Antibody Fv variants against a DUF3846 domain-containing protein from Micromonospora

Target sequence: MSGYVVVDVDGTLTHHPATPTSDLIREAVGNWWAMVHLPSGLMGWVDDDGHIKALDYNVVGSVLLMALGAGHMPYAGPVVITGWHPAVEIVELDADREHVVKAVHARVCAALACSAGGDEFADAVRETAALVRSAPRPTITVAVPGGEPS

Starting Fv, numbered sequentially along each chain: VH: QVQLVQSGAEVKKPGASVKVSCRASGYFFNDLNVSWVRQAPGQGLEWMGWIFRGLGKKDYSQKLQGRVTMTTDTSTNTVYMELRTLQSDDTAVYYCARVRVLYRKNKIFFYIEVWGQGTTVTVSS VL: DVVMTQSPLSLPVTLGQPASISCRSSQSLDDDDGKALLNWFQQGPGQSPRRLIYKISIRASGVPDRFSGSGSGTDFTLKISRVEAEDVGVYYCMQSSYTPTTFGGGTKVEIK

This is the structural model for those sequences.
Amino acid sequence: MSGYVVVDVDGTLTHHPATPTSDLIREAVGNWWAMVHLPSGLMGWVDDDGHIKALDYNVVGSVLLMALGAGHMPYAGPVVITGWHPAVEIVELDADREHVVKAVHARVCAALACSAGGDEFADAVRETAALVRSAPRPTITVAVPGGEPS
Amino acid sequence: QVQLVQSGAEVKKPGASVKVSCRASGYFFNDLNVSWVRQAPGQGLEWMGWIFRGLGKKDYSQKLQGRVTMTTDTSTNTVYMELRTLQSDDTAVYYCARVRVLYRKNKIFFYIEVWGQGTTVTVSS
Amino acid sequence: DVVMTQSPLSLPVTLGQPASISCRSSQSLDDDDGKALLNWFQQGPGQSPRRLIYKISIRASGVPDRFSGSGSGTDFTLKISRVEAEDVGVYYCMQSSYTPTTFGGGTKVEIK
């Protein structure tokens, strides 16, 4: 009961019943993973190297994170959501938090399946998704090597 | 775009305390993760500590342990840094900086994304 | 503590010419799986620092492509391919791979 969730770039939510660990989150999002603050004992995780790797913006994952209280910005690549406790750090989603995450994800997906209609939440979801889709890609720049291996 | 606005300049006597505020505004202000750095006149940058509200954690440099306290007020998106028992060598510009927090191999790391404008604190008798 | 040593301390340059700033750490900053947390900042006269390069070689948004970073282990370099008037100021490296986070002593770039 519990575990963690992953939202892939196509918006698909997968629940993982395993206890989340550093290694499991690394497998989902990559080497350097940035913390995305969420209230209510939740934590989000994304690949900090997303712009270097030219990862696609995760429209559903971004809207989900923002609906759960994250900062309003585009998030790239897979999104992981776990529980968080300051003394223990990464913890499982309990049943209530898992239910909320899944319910909000379902509402986001339902809103995005229609071009209009629904309620104020659905309108906000569509507006936010449009902003994420139109967000400028950061300039991806890697230092040009001098031609010599070091 | 995030902006950090710090409280105004302070003049203090030795032995006093100073409390500098740092308010985040603009998009992405929900991540109240702040590192503090100071710069004495004509000198380089010195890390003081951080308070990562999202993690419920804080850490202070060993040099300042016992004299510094960092707190947050989430209702106003503000971080405070209080430095007690001021001496003349605490005269500096104090910067708050918003950071990107990273977690890897069970350790917390960060890098600085945005700097505040700085708060000049002068300690003179 | 990891000591970060910058050279030169002062770097007078001619407009349009290249500049190179060195940063050496007292311990290797290498990481098995990703880039080290070695960063470069520029502090213009009377200004707060601004981010130029992070993770050794990644330019921050809005930083001109004349800036580049490279290096590994204990040796890191910031290069400016063609110095412009706005590039004056003090440049700092910073490592955050080890606690406590530490800065280099700075390199003052000025137009001669």

All structures and binding effects described here come from computation rather than experiment.

Step 1. Light-chain K35E changes a CDR-L1 lysine whose backbone hydrogen-bonds to target W32. Predicted binding is stronger than for the starting design, and the variant becomes the reference. E35 hydrogen-bonds to target N31 and W32 and rests against the tryptophan, although light-chain D33 loses its backbone bond to N31. The gain may come from a closer fit against this loop, or from removing the lysine's positive charge.

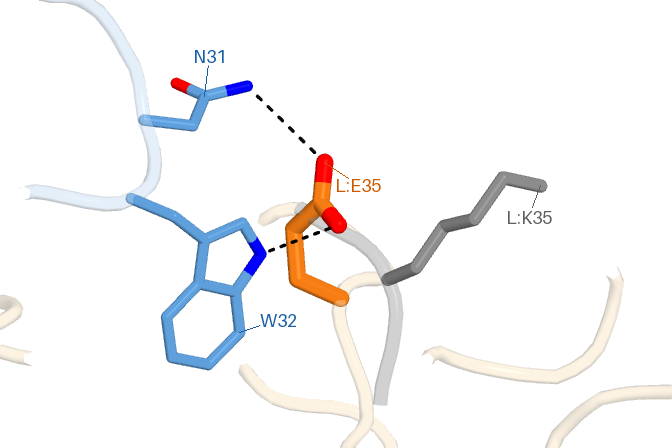
Light-chain K35E beside target N31 and W32, with the old side chain gray, the new one orange and target residues blue. These views use one predicted model apiece and draw its polar contacts as dashes; the description keeps to bonds found in a majority of the models.

Step 2. Heavy-chain L102H replaces a CDR-H3 leucine that lies against target W32, A34 and D48. The variant ranks far worse and is set aside. It has no reliable modelled pose, so its contacts cannot be read. A flat, polar imidazole is probably a poor substitute for an aliphatic group between the tryptophan and alanine.

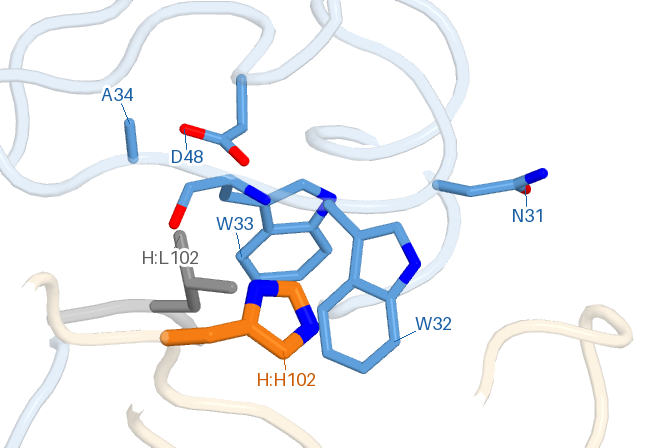
Heavy-chain L102H with target N31, W32, W33, A34 and D48.

Step 3. Light-chain L37F alters another leucine in contact with target W32, this one in CDR-L1. Predicted affinity decreases sharply, and the reference stands. The complex can no longer be modelled with confidence. Phenylalanine keeps the hydrophobic character, which suggests that size or shape is the difficulty.

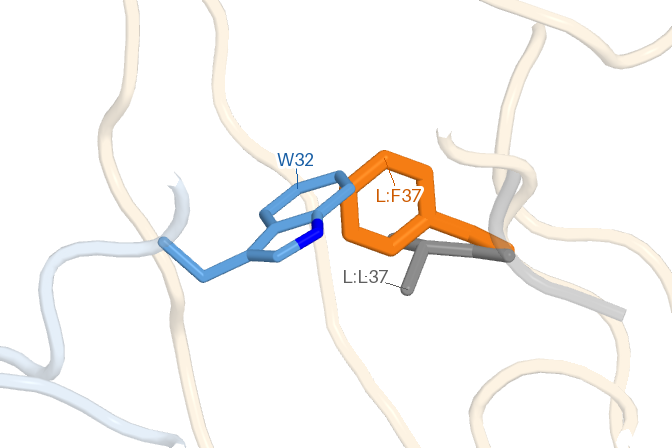
Light-chain L37F next to target W32.

Step 4. Light-chain L37Y puts tyrosine in place of the same leucine against target W32. The modelled interaction gets much weaker, so L37 stays. Again no dependable pose emerges. With or without a hydroxyl, an aromatic ring seems to fit this space less well than the compact, branched leucine.

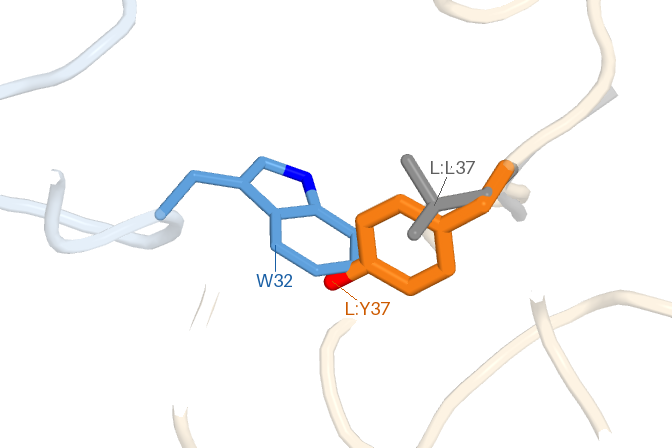
Light-chain L37Y next to target W32.

Step 5. Heavy-chain G54I + light-chain L37Y pairs that tyrosine swap beside target W32 with a change at a CDR-H2 glycine that only grazes target H37, M43 and W84. The pair ranks far lower, and neither swap is kept. The binding arrangement is uncertain. Because L37Y alone causes a large predicted loss, the result says little about isoleucine at heavy-chain position 54.

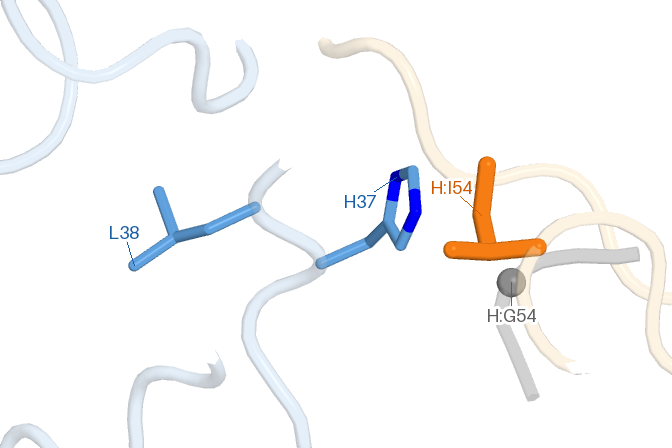
Heavy-chain G54I near target H37 and L38.

Step 6. Light-chain I58R exchanges a CDR-L2 isoleucine that sits against target I52. Predicted binding is weaker, leaving the reference unchanged. R58 still touches I52 and adds a salt bridge to target D49. Elsewhere, heavy-chain D31 and L55 gain contact with target H37, while heavy-chain F28 loses target H72 and heavy-chain Y103 no longer presses on target E89. The new charge pair may not repay these losses or the removal of a well-matched hydrophobic side chain.

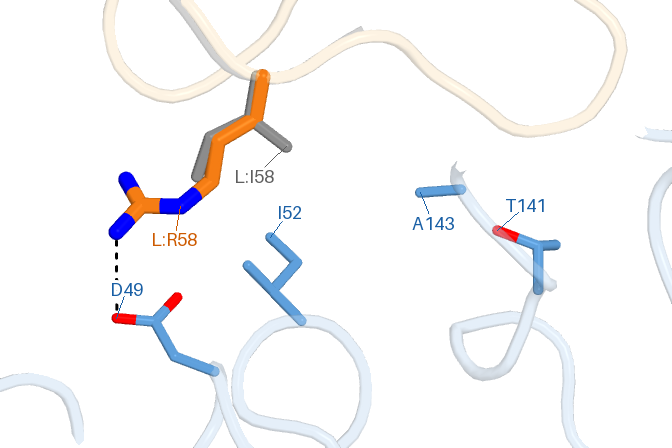
Light-chain I58R among target D49, I52, T141 and A143.

Step 7. Heavy-chain F109Y adds a hydroxyl to a CDR-H3 ring that leans on target W32. The ranking is essentially unchanged, and the swap is not adopted. Y109 keeps the tryptophan contact, and heavy-chain D31 comes against target H37. The ring probably does the work, since the hydroxyl finds no hydrogen-bond partner on the target.

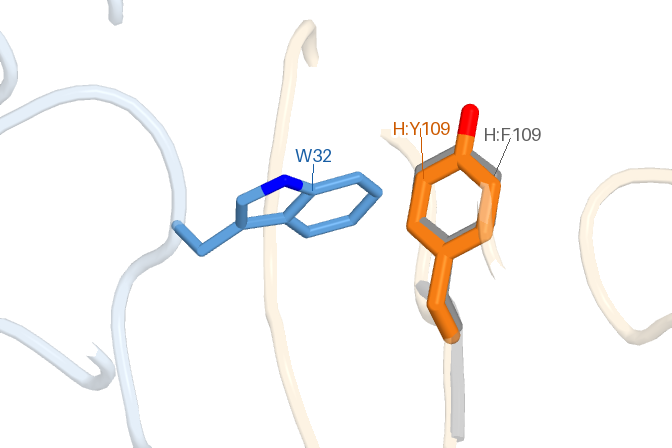
Heavy-chain F109Y against target W32.

Step 8. Heavy-chain L55M changes a CDR-H2 leucine that contacts target M35 and W84 and bonds to W84 through its backbone. Predicted affinity stays about level, so the reference keeps leucine. M55 reproduces these interactions. Heavy-chain D31 gains contact with target H37, while heavy-chain K57 sits less closely on target E89. This nonpolar patch appears to accept either hydrophobic side chain.

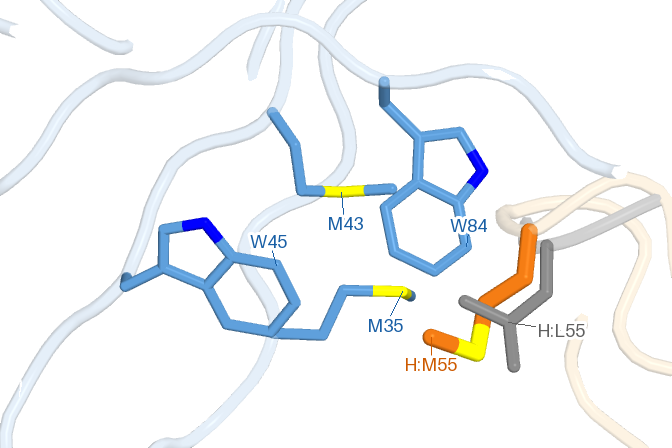
Heavy-chain L55M with target M35, M43, W45 and W84.

Step 9. Heavy-chain G56A + light-chain L37P alters a CDR-H2 glycine that brushes target P86 and the leucine against target W32. The modelled interaction gets far weaker, and both swaps are dropped. P37 still touches W32, but A56 makes no lasting target contact and the binder shifts. Heavy-chain K57 loses its hydrogen bond to the P86 backbone and its salt bridge to target E89. Proline may distort CDR-L1, in keeping with the sensitivity of position 37, but neither swap is tested alone.

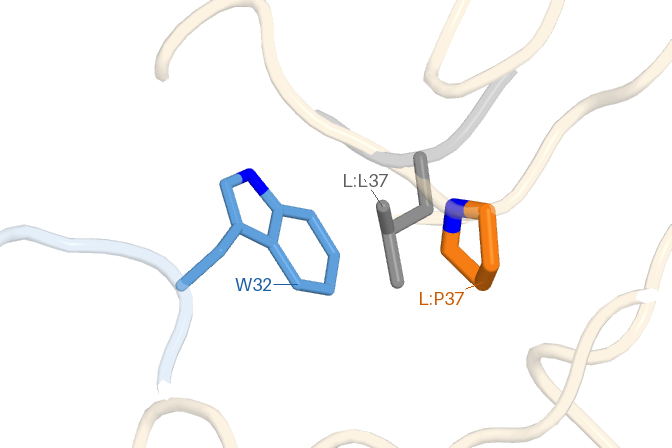
Light-chain L37P beside target W32.

Step 10. Heavy-chain G56E + Y111R changes the glycine near target P86 and a CDR-H3 tyrosine that touches and hydrogen-bonds to target D48. This variant ranks higher and becomes the reference, carrying both swaps forward. E56 rests on P86, and R111 forms a salt bridge with D48. An unfavorable approach between heavy-chain K105 and target R26 disappears, as do the contacts of light-chain S57 and R59 with target A143. Charge pairing at D48 and added contact at P86 are both plausible causes, and their contributions cannot be separated.

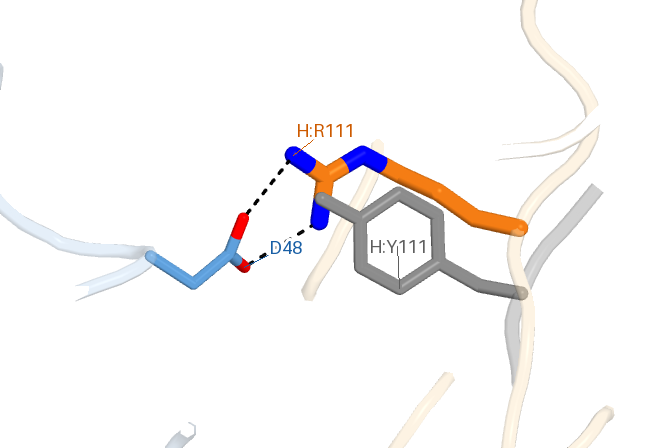
Heavy-chain Y111R facing target D48.

Step 11. Heavy-chain G54A adds a methyl group to a glycine whose backbone, in the current reference, hydrogen-bonds to target H37. Predicted binding is much the same, and glycine is retained. A54 lies against H37 without that hydrogen bond, so one modest interaction may simply replace another.

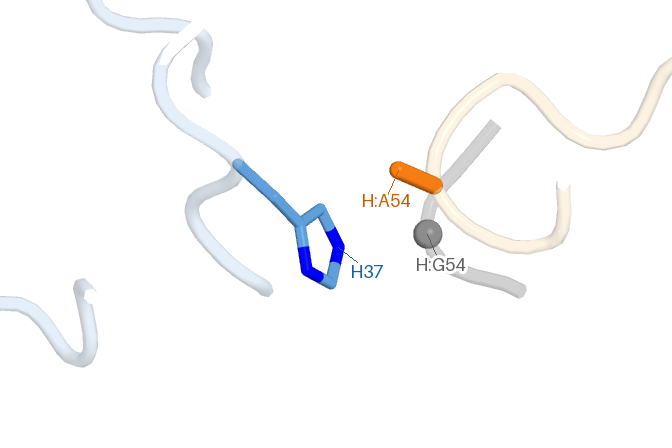
Heavy-chain G54A beside target H37.

Step 12. Heavy-chain N33D places a negative charge at a CDR-H1 position with no persistent target contact. The variant ranks about level with the reference and is not taken forward. D33 touches and hydrogen-bonds to target H37, and heavy-chain L55 also reaches that histidine. The added contacts do not explain the flat result, though the cost of stripping water from a carboxylate could offset them.

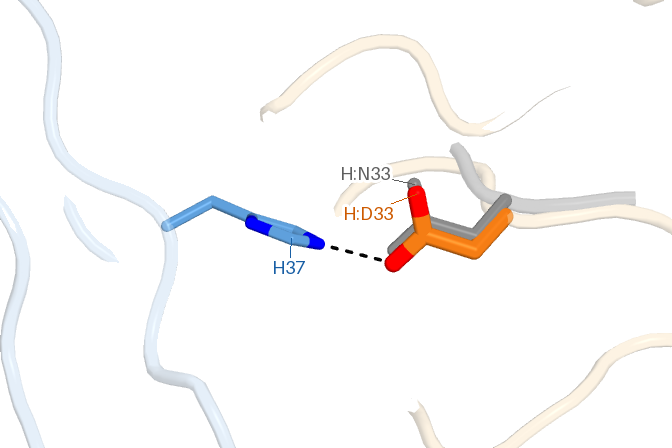
Heavy-chain N33D beside target H37.

Step 13. Heavy-chain R104D + light-chain S61L changes a CDR-H3 arginine and a CDR-L2 serine. The arginine bonds to the backbone of target N31 and lies against target W32, close to the like charge of target R26, while the serine has no regular target contact. Predicted affinity decreases greatly, and the reference stands. No trustworthy pose is obtained. Aspartate might complement R26, but it is short and cannot donate the arginine's hydrogen bond. That makes R104D the likelier cause, although S61L cannot be excluded.

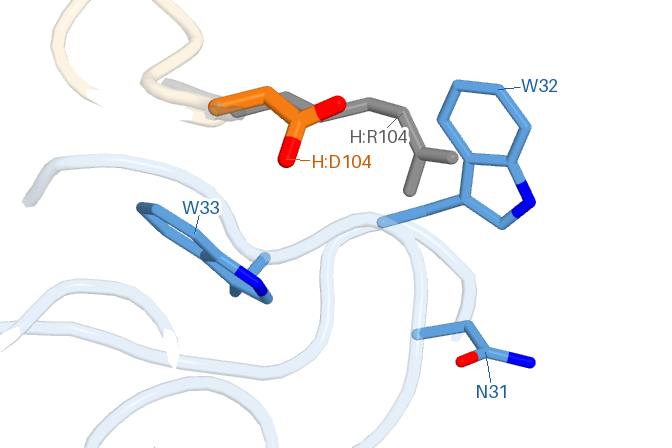
Heavy-chain R104D with target N31, W32 and W33.

Step 14. Light-chain E35L replaces the glutamate from step 1, which hydrogen-bonds to target N31 and W32 and touches the tryptophan. The modelled interaction gets stronger, and the swap is kept. L35 rests against N31, and heavy-chain R104 gains a further hydrogen bond to that asparagine. The glutamate's charge and hydrogen bonds thus appear dispensable. An uncharged side chain may fit here at a lower desolvation cost while leaving N31 available to the arginine.

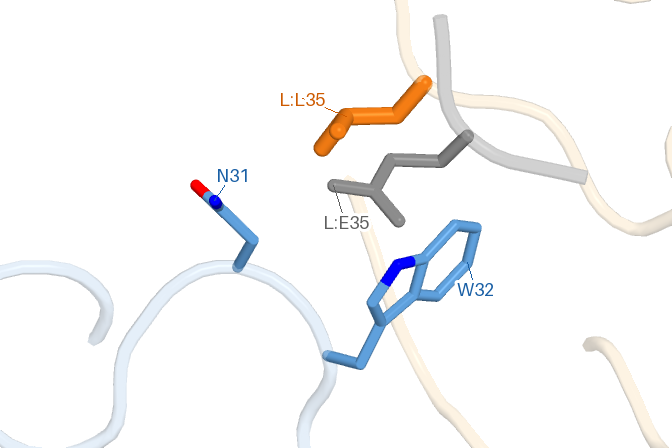
Light-chain E35L beside target N31 and W32.

The best design is the step 14 variant, which differs from the start by light-chain K35L and heavy-chain G56E + Y111R. It ranks far better than the starting Fv, and its interface is predicted with confidence.

Final sequence: VH: QVQLVQSGAEVKKPGASVKVSCRASGYFFNDLNVSWVRQAPGQGLEWMGWIFRGLEKKDYSQKLQGRVTMTTDTSTNTVYMELRTLQSDDTAVYYCARVRVLYRKNKIFFRIEVWGQGTTVTVSS VL: DVVMTQSPLSLPVTLGQPASISCRSSQSLDDDDGLALLNWFQQGPGQSPRRLIYKISIRASGVPDRFSGSGSGTDFTLKISRVEAEDVGVYYCMQSSYTPTTFGGGTKVEIK

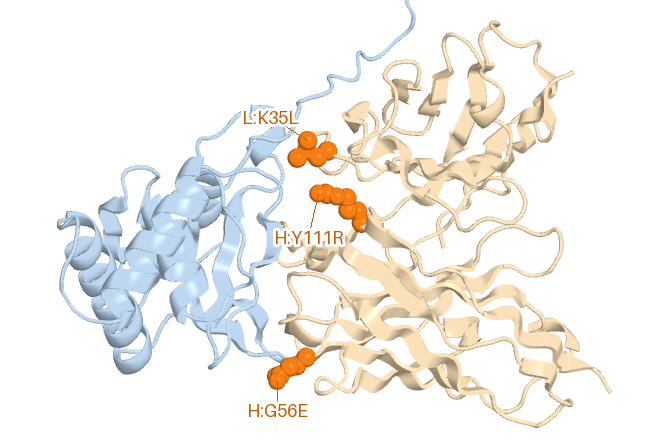
The final complex, with the target pale blue, the binder pale orange and side chains that differ from the start shown as orange spheres.

The predictions favor a binder that surrounds target W32 with closely fitted nonpolar groups: leucine at heavy-chain 102 and light-chain 37, and phenylalanine or tyrosine at heavy-chain 109. Beside target N31, they favor leucine at light-chain 35 over glutamate or lysine, with arginine retained at heavy-chain 104. Heavy-chain V101 and Y103, never varied, pair through their backbones with the target strand at M35 and W33.

The acidic patch at target D48 and D49 is met by positive side chains, from heavy-chain R100 and R111 and light-chain K55. Further salt bridges join heavy-chain K57 to target E89 and light-chain D33 to target R26. Target M35 and W84 accept leucine or methionine at heavy-chain 55. Heavy-chain E56 against target P86 is supported only in combination with R111.

The predictions argue against histidine at heavy-chain 102, aromatic rings at light-chain 37, and trading the isoleucine at light-chain 58 for arginine, even with a salt bridge on offer. Proline at light-chain 37 and aspartate at heavy-chain 104 are suspect, though each appears only alongside another swap. Extra contacts with target H37 bring no clear predicted benefit.